The target is a cupin domain-containing protein from Actinomycetes.

Target sequence: MRGDVVVSPSGDEIVLADVGQVVLHDDALVRVWDVALEPGETHPWHLHHNPYVVLSIAGSAGRMDWLDGSEPRFLSEYRGGAVYRPVSPVHRLTNIGKSFYRNRLVELKDLGEHRTEPLDVGPGARSVEGEPAEPLPDGRVPVLLHDHVGVWTVTGGEVDLSGPHVLAALDSDEVRLHPGGPCVLAGEWFVVELRYPTAF

Starting minibinder: GYKYVDAHVKVNKDGEVLSFEKEKSDDDSNKNKKNKLTLEFDDGIEKTFTFTKGPGNLEIYYSGDNDVDDEDILLVIKIIEEYIKL

Predicted structure:
């Protein structure tokens, strides 16, 4: 967690950062962060104590370093993509590409911090889980479908949502939790369905 | 069935592709299919990467003995997207 001190493999004391840079939304179910990195910038060492969804606003090439010395993970993300990930060991993210990197990071509190132990979500999911980009009748384009979360994008229009959803704009910092029912969305939005097991 | 790529690419010191060879790697007995890309540099040093590509992201892994820098990764991404085209 932020402010905790951990020891690096080289013996240096590291003060952990938050999982994101700016809180855009925080309620009983979710905490949503903005993460923005210019080329060469690093989001410092942090620990994910909640399973989370990454919603890509602007993609670049990234290097994920692990404090325990494990081999880096390298990644390339793109606008409109998403991933769902388990809680993670201490790591940091560097924008190693030539373009601006931005995401919205959605922490799922009921799957992590509200539990005695975080839910084992296995490998999570990536935006390969849906059918090839066929919209629903109401215009929702599937991005990532998993038993715990569903992610779509919408380009303008009215949708009637079943149960709680996180709504995150792609073109602004606007983020909110919608409890379910009809809503009107102007512009391009991520629509994140919270599908948690009924035991919630 | 789905096939895996094993690519071997020679590059110069400026990152320009000098040659590209792609072999079909068909391992029907292996459920954890992996793609490979080997970069061979002018000095004969080779760096072999594994990768997975989904519609929303690309993940690249390296565990070899030779040092890898960020420019190597950018070159790997470029080659995957422009030459391999998974």
């Amino acid at each position: 967690m932020r402010g905790d001190v951990v020891v690096s493999p080289s013996g240096d004391e590291i003060v952990l950062a938050d999982v994101g840079q700016v809180v855009l939304h925080d309620d009983a179910l979710v905490r949503v962060w903005d993460v923005a990195l210019e080329p060469g910038e690093t989001h410092p060492w942090h620990l994910h104590h909640n399973p989370y969804v990454v919603l890509s606003i602007a993609g670049s090439a990234g290097r994920m370093d692990w404090l325990d010395g494990s081999e880096p993970r390298f990644l390339s993300e793109y606008r409109g993509g998403a991933v769902y990930r388990p809680v993670s060991p201490v790591h940091r993210l560097t924008n190693i590409g030539k373009s601006f990197y931005r995401n919205r990071l959605v922490e799922l509190k009921d799957l992590g911090e509200h539990r005695t132990e975080p839910l084992d979500v296995g490998p999570g999911a990536r935006s390969v889980e849906g059918e090839p980009a066929e919209p629903l009748p109401d215009g929702r384009v599937p991005v990532l479908l998993h038993d715990h979360v569903g992610v779509w994008t919408v380009t303008g229009g009215e949708v009637d949502l079943s149960g709680p959803h996180v709504l995150a704009a792609l073109d602004s910092d606007e983020v909110r939790l919608h409890p379910g029912g009809p809503c009107v969305l102007a512009g391009e939005w991520f629509v994140v369905e919270l599908r948690y097991p009924t035991a919630f | 069935g789905y096939k895996y790529v094993d690519a071997h690419v020679k590059v110069n010191k400026d990152g320009e592709v000098l040659s590209f060879e792609k072999e079909k790697s068909d391992d029907d007995s292996n459920k954890n299919k992996k793609n490979k890309l080997t970069l061979e540099f002018d000095d004969g040093i080779e760096k072999t990467f594994t990768f997975t590509k989904g519609p929303g992201n690309l993940e690249i892994y390296y565990s070899g003995d030779n040092d890898v820098d960020d420019e190597d990764i950018l070159l790997v991404i470029k080659i995957i997207e422009e030459y391999i085209k998974l």

Nothing here was measured experimentally; all structures and binding effects are computational predictions.

F41Y/G54T/E81D on the target: probable improvement. Binder position 41 made no lasting contact as either residue. G54, in a strand, had only grazed target V128, whereas T54 rested against target S127. On the helix, E81 had brushed target S76, and the shorter D81 lay against target Y78 and hydrogen-bonded to it. Either new contact could have helped, but the mutations were not separated. This design became the incumbent.

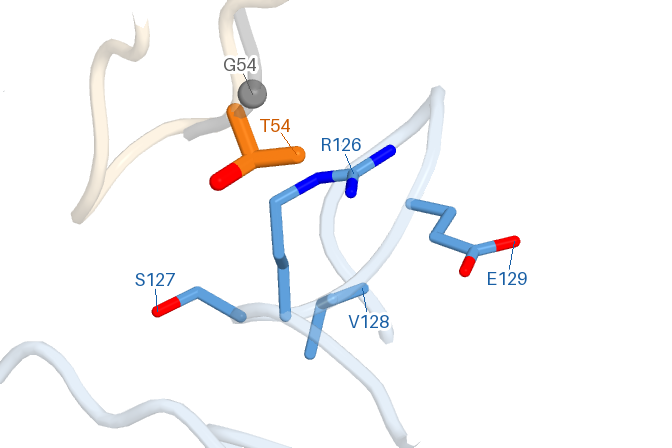
G54T near target R126, S127 and V128, with the old side chain gray, the new one orange and target residues blue. Throughout, dashed lines are the polar contacts of just the one model drawn; the text counts only contacts that most of the models share.

Scored the G56W/I60Y variant; predicted verdict strongly detrimental. The binder could no longer be placed reliably. Loop residue G56 had made a backbone hydrogen bond with target Y78, and strand residue I60 had paired its backbone with target F74 while leaning on that residue. Larger aromatic side chains may have crowded this close approach of the backbones. The incumbent stood.

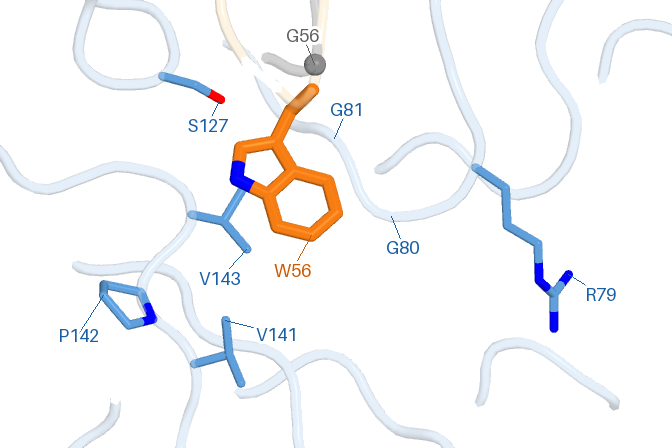
G56W with target G80, G81, S127 and V143.

Re: I77R on this binder — predicted to bind the target much more loosely. From the helix, I77 had sat against target A61 and S76. Arginine hydrogen-bonded to S76 and touched target S60 instead of A61. Elsewhere, binder K53 reached target Y78, but binder Y61 left target R73. A long, charged side chain was apparently a poor substitute for a compact hydrophobic one, even with the added hydrogen bond. It was dropped.

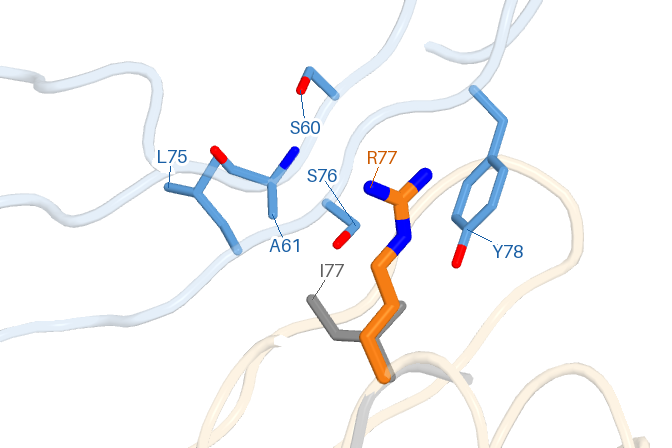
I77R among target S60, A61, S76 and Y78.

T52E/N57Q on the target: probable wash. Strand residue T52 had skimmed target R126, and E52 formed a salt bridge with it. In the loop, Q57 kept the asparagine's contact with target V83 and extended to target E77. Binder K53 also hydrogen-bonded to target Y78, and binder T54 met R126. These additions brought no clear gain, perhaps because exposed polar groups already interact well with water. The incumbent was kept.

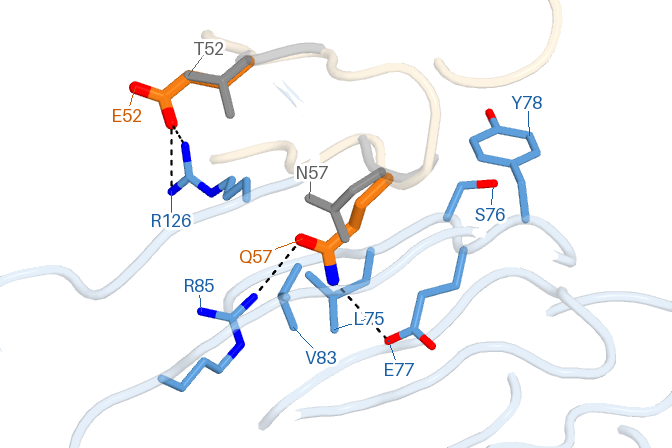
N57Q and T52E with target E77, V83 and R126.

Scored the L58G/Y61S/I73L variant; predicted verdict strongly detrimental. No dependable binding arrangement emerged. In the incumbent, L58 had paired its backbone with target S76, Y61 had lain against target R73, and helix residue I73 had covered target F74 and I96. Glycine tends to destabilize a strand, serine removed an aromatic surface, and leucine changed the hydrophobic shape. Any of these could have contributed, and none was retained.

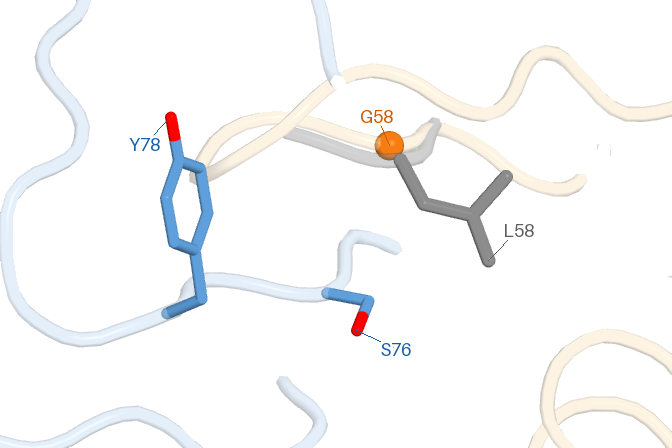
L58G beside target S76 and Y78.

Re: E59D/Y61E/Y62E on this binder — expected to bind the target more loosely. Shortening strand residue E59 traded its salt bridge with target R85 for bridges with target R73 and R126. E61 lost the tyrosine's contact with R73. In the following loop, E62 put a negative charge near target E71, which Y62 had only brushed. Binder N57 also left target V83. Lost packing and charge repulsion plausibly outweighed the new bridges, and the design was set aside.

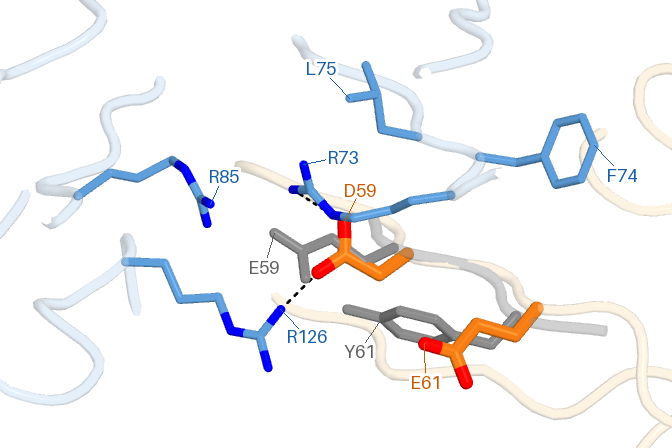
E59D and Y61E with target R73, R85 and R126.

D70E/I77K on the target: probable impairment. The binder adopted a different pose. Helix residue D70 had formed a salt bridge with target R63 and touched target I96, while the longer E70 lay against target A61 and G97 without that bridge. K77 only grazed target S76, giving up the isoleucine's packing. This fitted the earlier hint that position 77 disfavors long cations, though the lost bridge could equally have mattered. Neither mutation was kept.

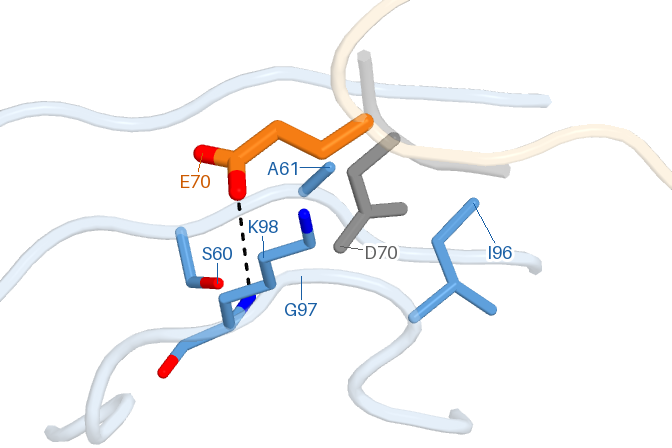
D70E near target A61, I96 and G97, with the old binder overlaid on the new pose.

Scored the G56N/I60W/Y61D variant; predicted verdict strongly detrimental. The binder's position on the target became uncertain. The mutations again altered the residues whose backbones had bonded to target Y78 and F74, and also removed the ring beside target R73. Crowding at binder position 56 or 60 was a plausible cause, but no single mutation could be blamed. The incumbent remained.

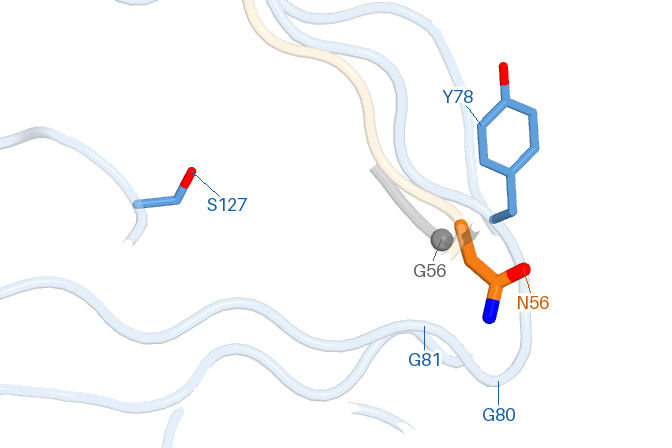
G56N with target Y78, G80, G81 and S127.

Re: K33R/N57Q on this binder — predicted to bind the target more tightly. Loop position 33 made no steady contact before or after. Q57 retained target V83, added target E77 and this time hydrogen-bonded to target R85. The longer amide's reach offered an explanation, but N57Q had been neutral alongside T52E, so an indirect effect of K33R could not be excluded. This design became the incumbent.

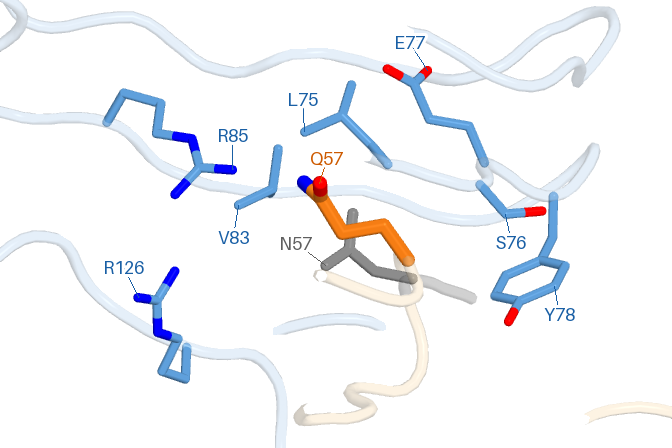
N57Q with target E77, V83 and R85.

T54V/Y61F/D70F on the target: probable large impairment. V54 kept the threonine's contact with target R126 but lost target S127, and F61 still lay against target R73. F70 touched target R63 and I96 but could not form the aspartate's salt bridge. Binder Q57 gained target L75 and a hydrogen bond to target E77, and binder E59 bridged to R73. Removing the charge opposite R63 was a plausible cost, although two hydroxyls disappeared with it. The design was discarded.

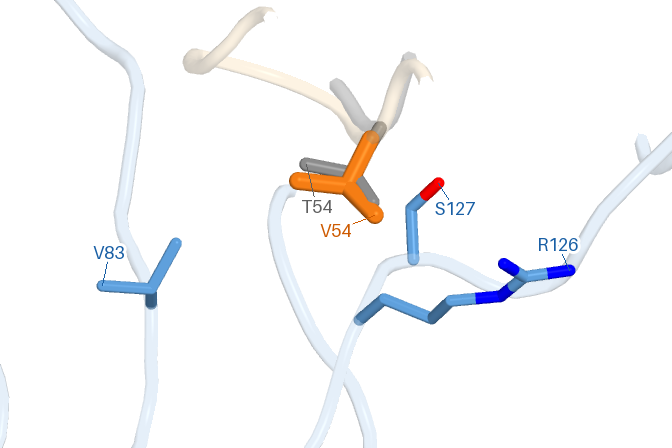
T54V near target V83, R126 and S127.

Scored the Y62I variant; predicted verdict inconsequential. The tyrosine had made only a glancing contact with target E71, and isoleucine settled against target F74 instead. This loop position seemed to tolerate a different hydrophobic shape without profiting from it. Y62 stayed.

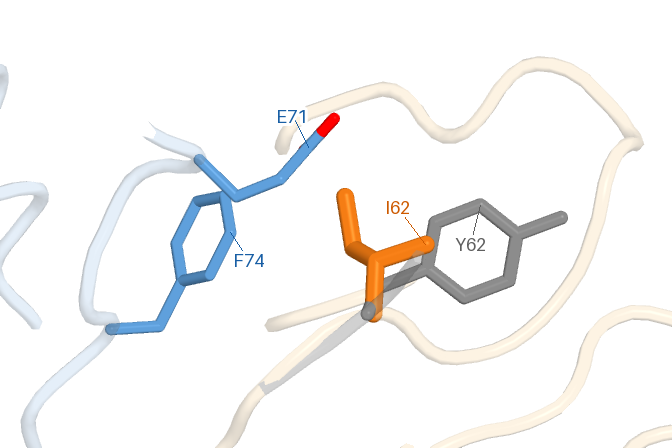
Y62I with target E71 and F74.

Re: Q57R/Y61R on this binder — expected to bind the target about as well as the incumbent. R57 formed salt bridges with target E77 and E129, but replaced the hydrogen bond to target R85 with a like-charge approach. R61 similarly put positive charge beside target R73, where the tyrosine had packed, and binder T54 left target S127. Attractions and repulsions may have cancelled. The incumbent was unchanged.

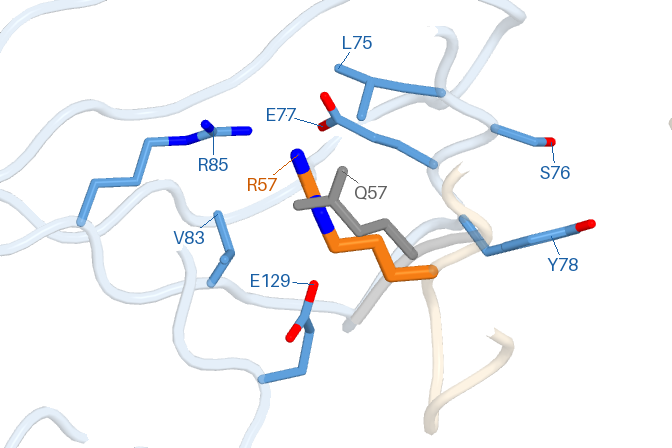
Q57R among target E77, V83, R85 and E129.

G56D/Q57G on the target: probable large impairment. G56 had lain lightly along target S76, E77, Y78, G81, A82 and S127, whereas D56 rested against target V83. G57 kept none of the glutamine's contacts, and binder T54 lost S127. Either an acid fitted poorly in the space that glycine had occupied, or the glutamine was missed; this design alone could not say. It was not carried forward.

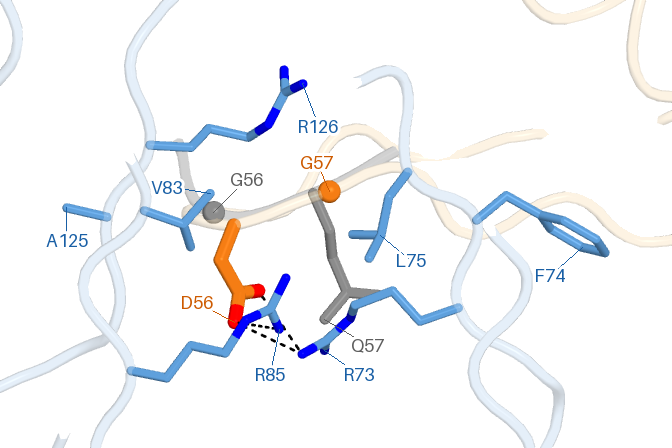
G56D and Q57G near target V83, R85 and R126, with the old binder overlaid on the new pose.

Scored the E59Y variant; predicted verdict detrimental. Tyrosine lay against target R73, L75 and R126 but gave up the salt bridge to target R85. Binder Q57 gained hydrogen bonds to R126 and left target E77. This single mutation suggested that the arginine-rich patch valued the glutamate's charge above aromatic packing. E59 was retained.

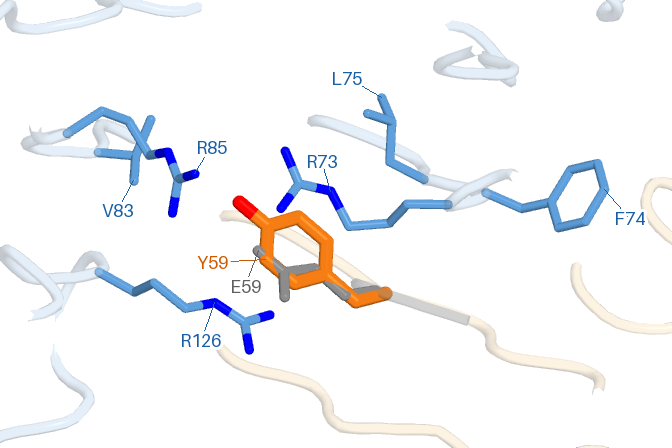
E59Y among target R73, L75, R85 and R126.

Re: Q57R/E59D/E71P on this binder — predicted to bind the target more loosely. R57 bridged to target E77 and touched target L75 and V83, but approached the positive target R73. D59 paired with R73 instead of target R85. Binder P71 lost the glutamate's faint contact with target K98, and proline may have strained the helix. Binder I60 gained packing against target F74. As in the earlier designs that altered position 59, losing the R85 bridge accompanied a poorer result. The incumbent held.

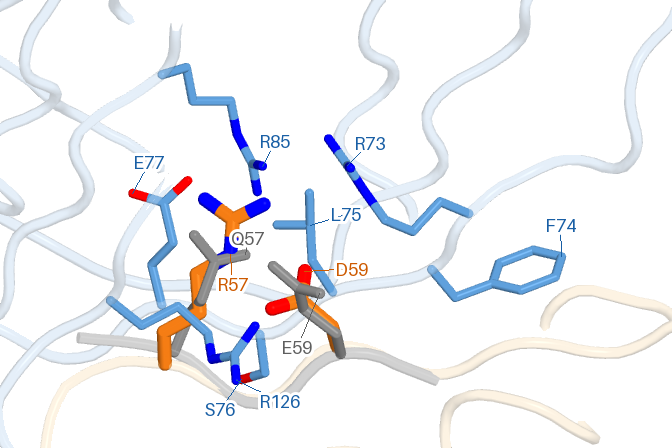
Q57R and E59D with target R73, E77 and R85.

Q57G on the target: probable improvement. Glycine surrendered the contacts with target E77, V83 and R85 and merely brushed target S76 and Y78, while binder T54 left target S127. However, binder P55 and G56 both gained backbone hydrogen bonds with target A82, and P55 reached target L144. Glycine's flexibility probably let the loop settle against the target strand. The result also pointed to G56D as the damaging mutation in G56D/Q57G. This design became the incumbent.

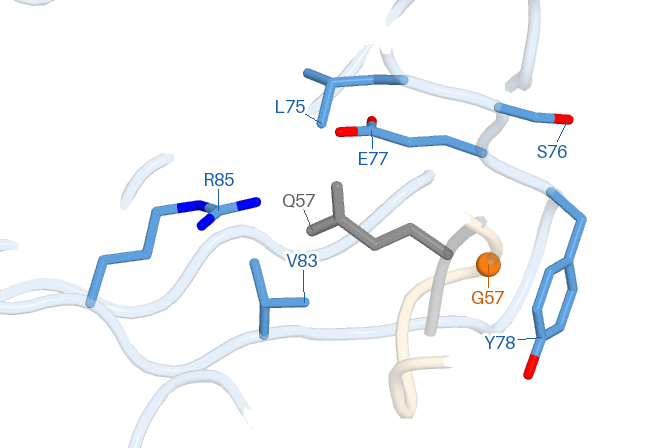
Q57G with target S76, Y78, V83 and R85.

That last design was the best overall, with a confidently modelled interface and a large predicted improvement over the start. It carried K33R, F41Y, G54T, N57G and E81D.

Final sequence: GYKYVDAHVKVNKDGEVLSFEKEKSDDDSNKNRKNKLTLEYDDGIEKTFTFTKTPGGLEIYYSGDNDVDDEDILLVIKIIDEYIKL

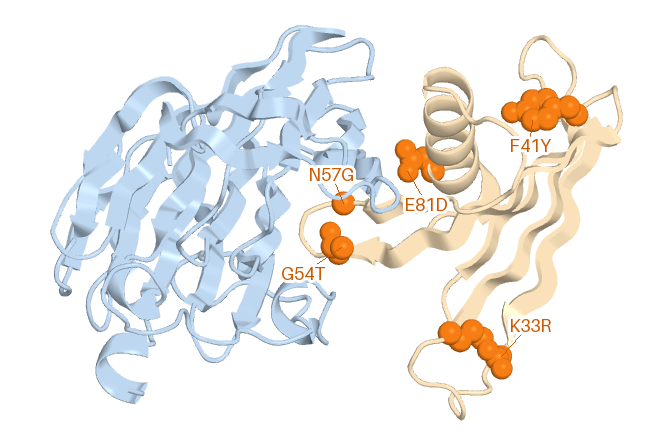
The final complex, with the target pale blue, the binder pale orange and side chains that differ from the start as orange spheres.

For this target, the predictions favor backbone pairing, with binder L58 and I60 bonded to target S76 and F74. Ahead of that strand, they favor a compact P55-G56-G57 loop that bonds to target Y78 and A82 and sets the proline against target V143 and L144. On the binder's helix, hydrophobic I73 suits target F74 and I96, and I77 suits the surface at target S76. Acids of suitable length face the target's positive residues: binder E59 with R85, D70 with R63 and, in the final model, E71 with K98. Binder Y61 offers target R73 both a ring and a hydrogen bond, although its necessity was never isolated.

The predictions disfavor a side chain at binder position 56, a long cation at 77 and loss of the glutamate at 59. Large aromatics at 60, glycine at 58, an acid at 62 and replacements for D70 also appeared in poorer designs, though only alongside other mutations. Extra side-chain contacts often brought no predicted benefit, while removing the side chain at 57 did, apparently by letting the backbone fit more closely.